# Shaping a nanobody against an HPt domain

An exposed stretch of backbone needs hydrogen-bond partners, nonpolar side chains favor burial, and acidic groups are costly to remove from water. One site on the HPt domain-containing protein from Paraglaciecola presents all three problems, where an N-terminal loop and short strand lie beside helices. The binder is a 126-residue nanobody whose three CDR loops must fit this mixed surface.

Target sequence: MNQDPIIFDVGFALRQFSGNESLLVKMLGKFNEQYQGVEETLVSDIRLQNLDAVRQQVHTIKGVSGNLGMIALHQASRDFEAKIKSEAPETLNCNQYISVLKQTLTMTNEYANTVQSADAATSNAAQGEVNPQGKQELLKALKRNEFITPDKLEQYIRDCALDNDTQSALRNAIDDLDYPAAIALLE

Starting nanobody: QVQLQESGGGLVMTGGSLRLSCAVSGRKVVFVTMAWFRQAPGKEREFVSGMNLITDITYSADSVKDRFTISRDKTKNTVYLQMNSLKPEDTAVYYCAATLTFYAGKSTLPEQYDYWGQGTQVTVSS

The predicted pose of the binder on its target:
């Protein structure tokens, strides 16, 4: 038996989104934004004995966490929902539930940030070896009105370290044979 | 398909050093944790050193923690094991492993890892 609880099962979550890591990261962002600070609401509702509100919130978190592979939070939500239904209101304690919730928010946010940083580093690595010769070669070809094949264009774009919007504009300009526009994007 | 490939093993004298590398290839995925395990003849596979790739926290088995250091190169998607002050009891096949699962504690059990390399032999001679 595994001794440590699973906080976030990335493999399961990715399968829920058909391997779409970008969509998973977006959904984790929505989860984190929606539930940031929710512990204050839960504590307040328990203190005021608004237990229907607490149960409804926990029930919603249970469903979302199950779909997102947040295994410990899903189980903690199930357990806490059962306690809300069966224990006296004055003995109800949400500290352990809040601990699991905060741990889940922290780790999934860190995962999302890491994926975004890895995507940025990959884009920078594709652009990131400085190759000043590549940009100058492209400018030279454009100024000489040379035909640029699609394959050669992609090679130049890898060498130029351009952001995605500039890359798209550059491809369009060259496909349209608008070399002055392409030169303007590079200078 | 994700593949893990170890390299850097070999024969070394007692007191020597080796650096193992584990390269990740195939489908791009961000692993949660990567680790090194080893298996000596007639023994069970045992944890050596691990790294949570999200928090950059590293951890090692007590028997190696003052001699082995795990590290990574984010740009090459590669994890390393620097092994110093090698002893004959370090002789084993060393395996790289990876998981897509965040566990609450340190992941030191082989069953917590979903992806495994083929292994690289390290032999430490007297």
């Amino acid at each position: 038996m595994n001794q440590d609880p699973i906080i976030f099962d990335v493999g399961f979550a990715l399968r829920q989104f058909s391997g779409n890591e970008s969509l998973l990261v977006k959904m984790l962002g929505k989860f984190n934004e929606q539930y940031q600070g929710v512990e204050e609401t839960l504590v307040s509702d328990i203190r005021l004995q608004n237990l229907d509100a607490v149960r409804q919130q926990v029930h919603t978190i249970k469903g979302v966490s199950g779909n997102l592979g947040m295994i410990a939070l899903h189980q903690a939500s199930r357990d806490f929902e059962a306690k809300i239904k069966s224990e006296a209101p004055e003995t109800l304690n949400c500290n352990q539930y809040i601990s699991v919730l905060k741990q889940t928010l922290t780790m999934t946010n860190e995962y999302a940030n890491t994926v975004q940083s890895a995507d940025a580093a990959t884009s920078n690595a594709a652009q990131g070896e400085v190759n000043p010769q590549g940009k100058q070669e492209l400018l030279k070809a454009l100024k000489r009105n040379e035909f640029i094949t699609p394959d050669k264009l992609e090679q130049y774009i890898r060498d130029c370290a351009l952001d995605n919007d500039t890359q798209s504009a550059l491809r369009n300009a060259i496909d349209d044979l608008d070399y002055p526009a392409a030169i303007a994007l590079l200078e | 398909q994700v593949q893990l490939q170890e390299s850097g093993g070999g024969l070394v004298m007692t007191g020597g050093s080796l650096r193992l590398s584990c390269a990740v290839s195939g489908r791009k995925v961000v692993f949660v944790t990567m680790a090194w395990f080893r298996q000596a003849p007639g023994k069970e596979r045992e944890f050596v050193s691990g790294m949570n790739l999200i928090t950059d926290i590293t951890y090692s088995a007590d028997s190696v923690k003052d001699r082995f250091t795990i590290s990574r190169d984010k740009t090459k998607n590669t994890v390393y094991l620097q092994m110093n002050s090698l002893k004959p009891e370090d002789t084993a096949v060393y395996y790289c492993a990876a998981t897509l699962t965040f566990y609450a504690g340190k992941s030191t059990l082989p069953e917590q890892y979903d992806y495994w390399g083929q292994g690289t032999q390290v032999t430490v001679s007297s």

Numbering is sequential along each chain, without an antibody numbering scheme. All structures and outcomes here are computer predictions, with binding judged by a model's rating of the interface. Each design mutates the running best, initially the starting nanobody, and is compared with it.

## Design 1

What happens with tyrosine in place of Lys28 and methionine in place of Ala104? In CDR1, Lys28 hydrogen-bonds to target Thr122. In CDR3, Ala104 pairs its backbone with target Pro5 and rests against Pro5 and Ile7.

Predicted binding is much weaker, and the model finds no reliable placement for the nanobody. A lost hydrogen bond or crowding near Pro5 could be responsible, but the two mutations cannot be separated. Neither is kept.

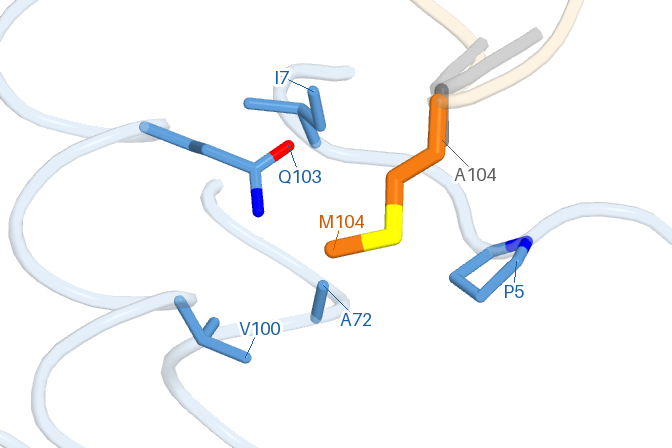
Methionine in place of Ala104 near target Pro5, Ile7 and Gln103, with the old side chain gray, the new one orange and target residues blue. In every panel, a dashed line is a polar contact in that particular model; the description keeps to bonds found in a majority of the models.

## Design 2

How does the nanobody fare with valine in place of Leu100? This CDR3 leucine forms a backbone hydrogen bond with target Val10 and lies against Val10 and Gly11.

The design is far less likely to bind, by the model, and has no dependable pose. Valine is shorter and branches right beside the backbone, so it may fit poorly against the start of this target helix. Leucine stays.

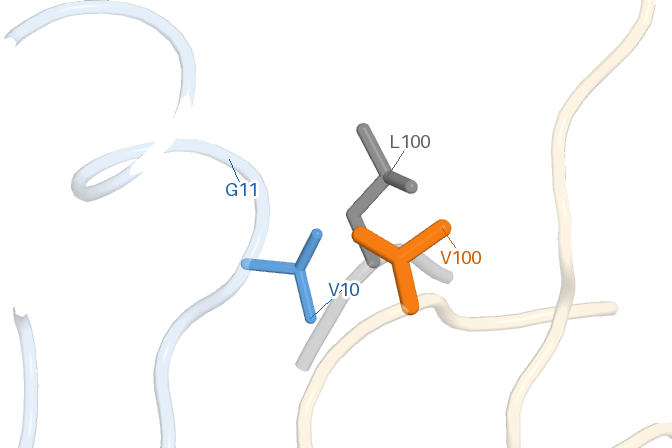
Valine in place of Leu100, beside target Val10 and Gly11.

## Design 3

What follows from arginine in place of Tyr103? The CDR3 tyrosine leans on Asp4 and Ile6 of the target's N-terminal loop.

The mutation is expected to enhance affinity, and this design becomes the running best. Arg103 keeps only the Ile6 contact. Elsewhere, binder Lys28 loses its bond to target Thr122, and binder Phe102 leaves target Tyr111. These losses do not explain the gain. A positive charge may suit this acidic segment, although no salt bridge appears.

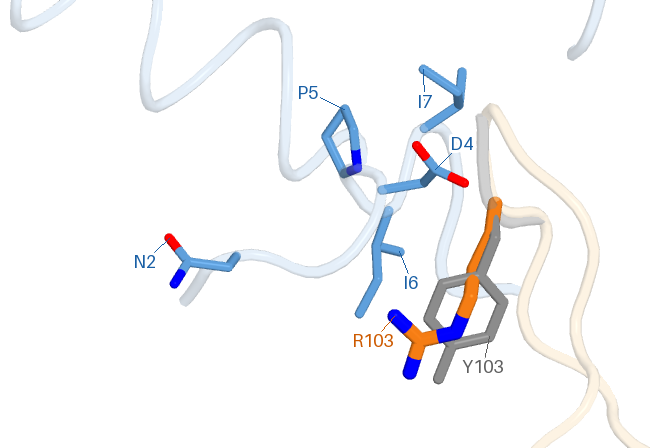
Arginine in place of Tyr103, near target Asp4, Pro5 and Ile6.

## Design 4

What is the effect of glycine in place of Thr55? This CDR2 threonine only grazes target Glu110.

The result is inferior by the score, so threonine remains. Gly55 has no lasting contact with the target. So faint a contact hardly accounts for the decline, and glycine's flexibility may also loosen the loop beside binder Ile54, which lies on a target helix.

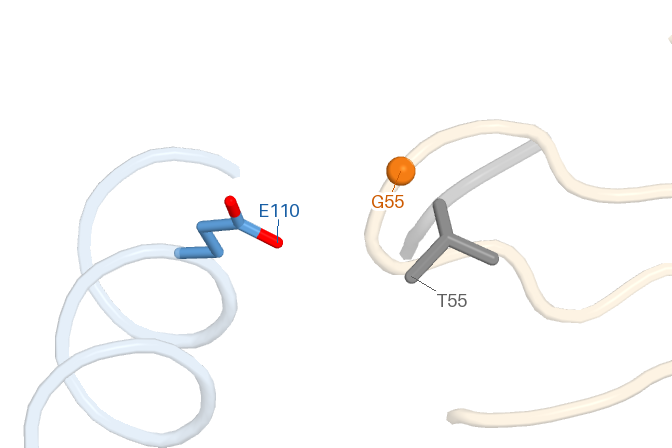
Glycine in place of Thr55, near target Glu110.

## Design 5

How do tyrosine in place of Leu100 and arginine in place of Phe102 work together? Leu100 meets target Val10 and Gly11. Phe102, also in CDR3, pairs its backbone with target Ile7 and Phe8, and nestles against Phe8 and Met107.

The pair is expected to hurt binding and is dropped. Tyr100 preserves leucine's contacts. Arg102 retains the backbone bonds and the Met107 contact and forms a salt bridge with target Glu110, but gives up packing against Phe8. The salt bridge may be poor compensation for that aromatic contact, though tyrosine could share the blame.

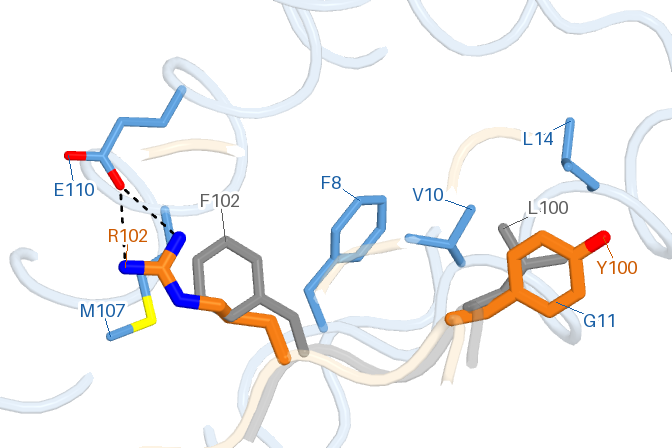
Arginine in place of Phe102 and tyrosine in place of Leu100, with target Phe8, Val10, Gly11, Met107 and Glu110.

## Design 6

What comes of methionine in place of Leu100 and threonine in place of Ala104? The old residues sit at opposite ends of CDR3's backbone pairing, leucine on target Val10 and Gly11, alanine on Pro5 and Ile7.

A large reduction in affinity is expected, and no trustworthy pose emerges. Methionine's flexibility or threonine's branching might disturb the pairing, but neither is tested alone. The running best stands.

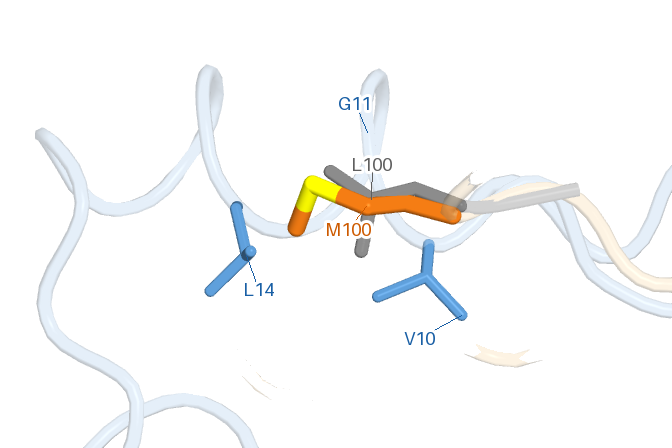
Methionine in place of Leu100 near target Val10, Gly11 and Leu14, with the variant laid onto the earlier design's pose.

## Design 7

What does tryptophan in place of Val32 do? This CDR1 valine makes only glancing contact with target Val10.

By the model, binding becomes far less likely, with no settled arrangement of the two proteins. A light contact need not mean spare room: the large ring may crowd the target or the nanobody's own loops. Valine is retained.

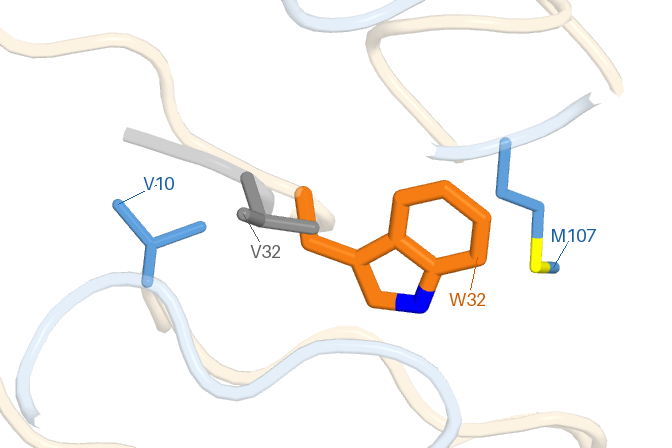
Tryptophan in place of Val32, near target Val10 and Met107.

## Design 8

Where do proline in place of Leu100 and serine in place of Gly105 lead? Leu100 bonds through its backbone to target Val10, while the backbone of Gly105, in CDR3, hydrogen-bonds to target Asp4.

This design is greatly inferior by the score, lacks a reliable pose and is discarded. Proline has no amide hydrogen to donate, and serine restricts backbone angles that glycine allows. Either could upset the loop's hydrogen bonding.

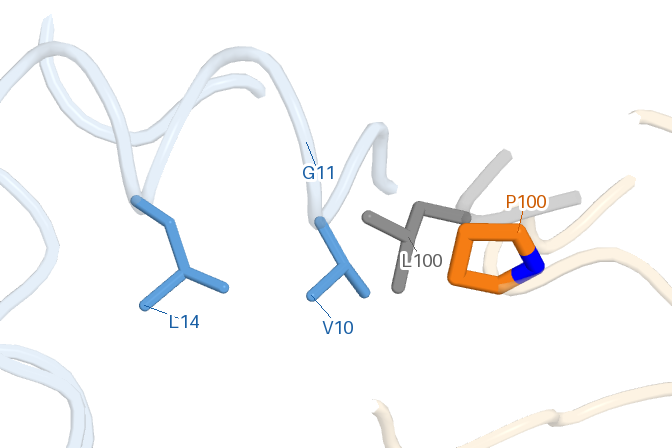
Proline in place of Leu100, beside target Val10, Gly11 and Leu14.

## Design 9

How does phenylalanine in place of Val32 compare with the running best? The valine still just brushes target Val10.

Predicted binding is again much weaker, and the model cannot place the nanobody with confidence. With two aromatic replacements faring alike, a shortage of space is the likeliest inference. Val32 stays.

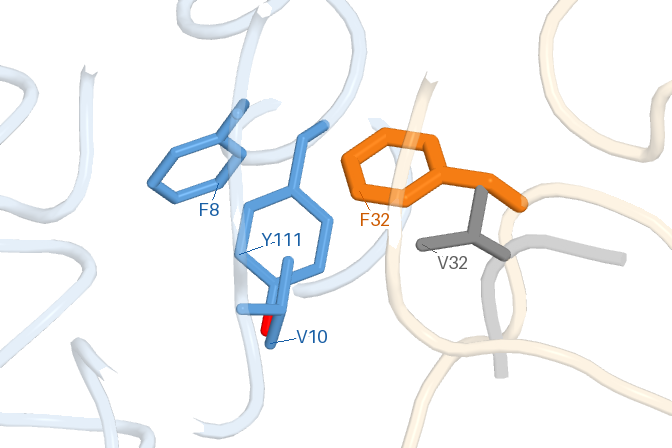
Phenylalanine in place of Val32, near target Phe8, Val10 and Tyr111.

## Design 10

What results from isoleucine in place of Thr55 and valine in place of Leu100? Thr55 skims target Glu110, and Leu100 covers target Val10 and Gly11.

The combination is expected to hurt badly, gives no dependable pose and is set aside. Val100 alone has a similarly large effect in design 2, so it probably suffices here. Little can be learned about Ile55.

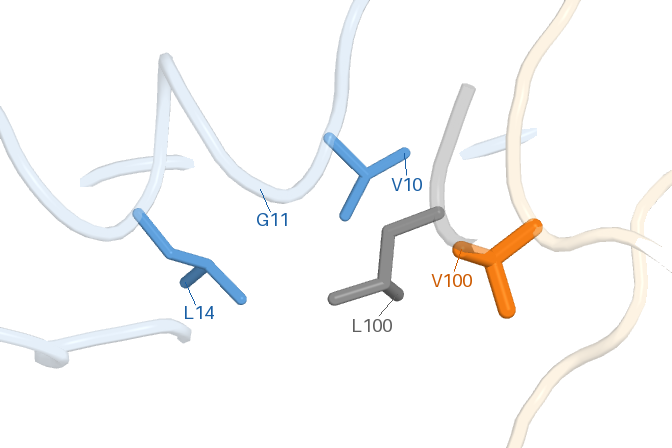
Valine in place of Leu100, with target Val10, Gly11 and Leu14.

## Design 11

What changes with leucine in place of Ala104? The alanine bonds to the backbone of target Pro5 and tucks against Pro5 and Ile7.

The model rates this design less likely to bind, so alanine remains. Leu104 keeps those interactions and also reaches target Gln103, yet the extra contact brings no net benefit. Bulk may strain the fit here, which is consistent with the methionine and threonine designs, although each of those carries a second mutation.

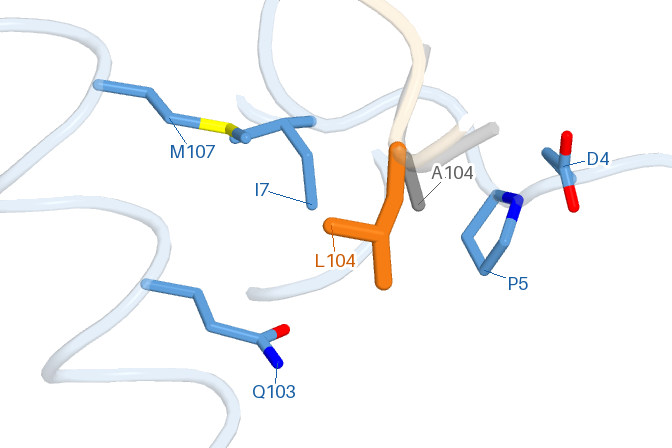
Leucine in place of Ala104, near target Pro5, Ile7 and Gln103.

## Design 12

How does the complex respond to aspartate in place of Gly105? The glycine's backbone hydrogen-bonds to target Asp4.

Affinity is expected to fall sharply, and no reliable pose is found. Aspartate would bring a negative charge close to Asp4, inviting repulsion. The loop may also need glycine's freedom to bend, which would fit the serine design too. Glycine is kept.

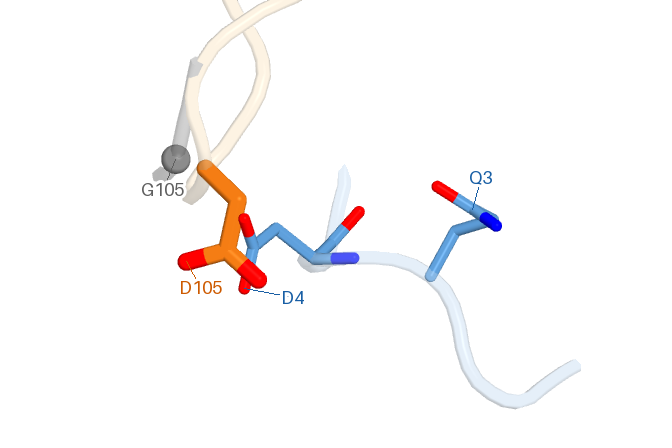
Aspartate in place of Gly105 near target Gln3 and Asp4, with the variant laid onto the earlier design's pose.

## Design 13

What happens with arginine in place of Phe31 and proline in place of Thr108? Neither Phe31 in CDR1 nor Thr108 in CDR3 touches the target consistently.

Predicted binding is stronger, and both mutations enter the running best. The pose shifts. Arg31 forms a salt bridge with target Glu21 and lies along Tyr111, Thr114 and Val115, while Pro108 makes no steady contact. Binder Phe102 gains target Val10, and Arg103 gains Asp4 and Pro5. In exchange, binder Val30, Ile54 and Leu100 stop packing against target Val115, Thr114 and Val10, respectively.

Arginine plausibly suits this spot because its long stem can cover a helix while its charged tip meets an acid. Proline could also contribute by stiffening CDR3, so the credit remains undivided.

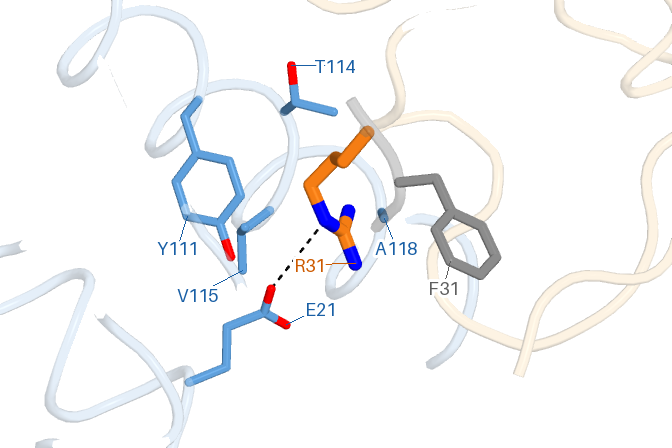
Arginine in place of Phe31, with target Glu21, Tyr111, Thr114 and Val115.

## Design 14

What is the outcome of valine in place of Thr101? This CDR3 threonine sits against target Ile6, within the paired stretch of backbone.

The mutation is expected to help and joins the running best. Val101 touches the same residue. Exchanging a hydroxyl for a methyl preserves the branched shape that favors a strand, and probably gives Ile6 a better nonpolar partner.

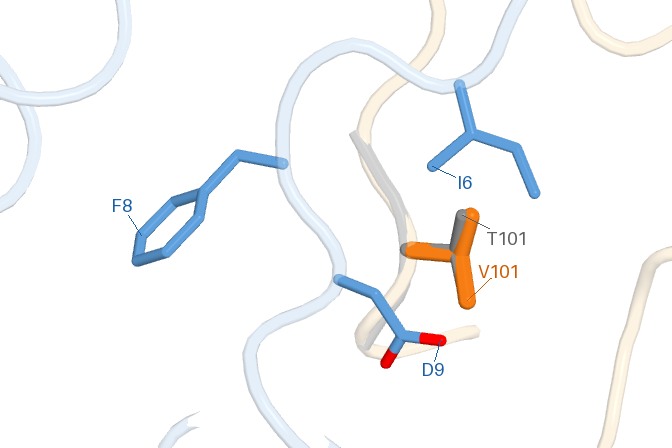
Valine in place of Thr101 near target Ile6, Phe8 and Asp9, with the old binder laid onto the new pose.

## Design 15

What do alanine in place of Gly26 and histidine in place of Leu53 bring? Gly26 in CDR1 and Leu53 in CDR2 both lack persistent contact with the target.

The design is superior by the score and becomes the running best. Neither new residue engages the target steadily, though binder Leu100 now registers a contact with target Gly11. An indirect effect on loop shape is possible, but the contacts leave the gain largely unexplained, and neither mutation is isolated.

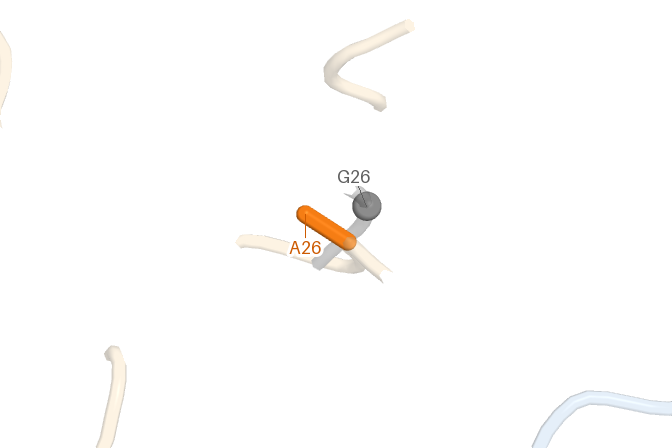
Alanine in place of Gly26, with the old binder laid onto the new pose and no target residue close enough to be drawn.

## What this target wants from a binder

Design 15 is the overall best, carrying Ala26, Arg31, His53, Val101, Arg103 and Pro108. Its predicted binding is much stronger than the starting nanobody's, and its interface is modelled with confidence.

Final sequence: QVQLQESGGGLVMTGGSLRLSCAVSARKVVRVTMAWFRQAPGKEREFVSGMNHITDITYSADSVKDRFTISRDKTKNTVYLQMNSLKPEDTAVYYCAATLVFRAGKSPLPEQYDYWGQGTQVTVSS

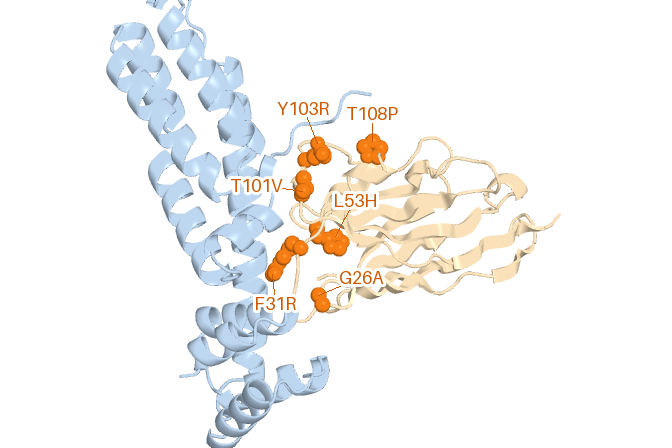
The whole final complex, with the target pale blue, the binder pale orange and side chains that differ from the start as orange spheres.

The predictions favor a CDR3 that runs alongside the target's N-terminal segment, with binder positions 100, 102 and 104 pairing backbone to backbone with target Val10, Ile7 and Phe8, and Pro5. They favor leucine at 100 over Val10 and Gly11, nonpolar valine at 101 against Ile6, phenylalanine at 102 against Val10 and Met107, small alanine at 104 and glycine at 105.

Around this core, the model prefers arginine at 103, which in the final complex hydrogen-bonds to target Gln3 and the backbone of Asp4. Binder Lys106, Leu109 and Gln112 add contacts at the same end of the target. On the helices, the favored design has Arg31 reaching target Glu21 and hydrogen-bonding to Thr114, and nonpolar Ile54 covering Met107, Glu110 and Tyr111.

The predictions argue against aromatic bulk at binder position 32, glycine at 55, valine at 100, a larger side chain at 104 and an acid at 105. An added contact or salt bridge does not by itself ensure stronger predicted binding, and the designs the model favors leave the close fit along the paired backbone intact.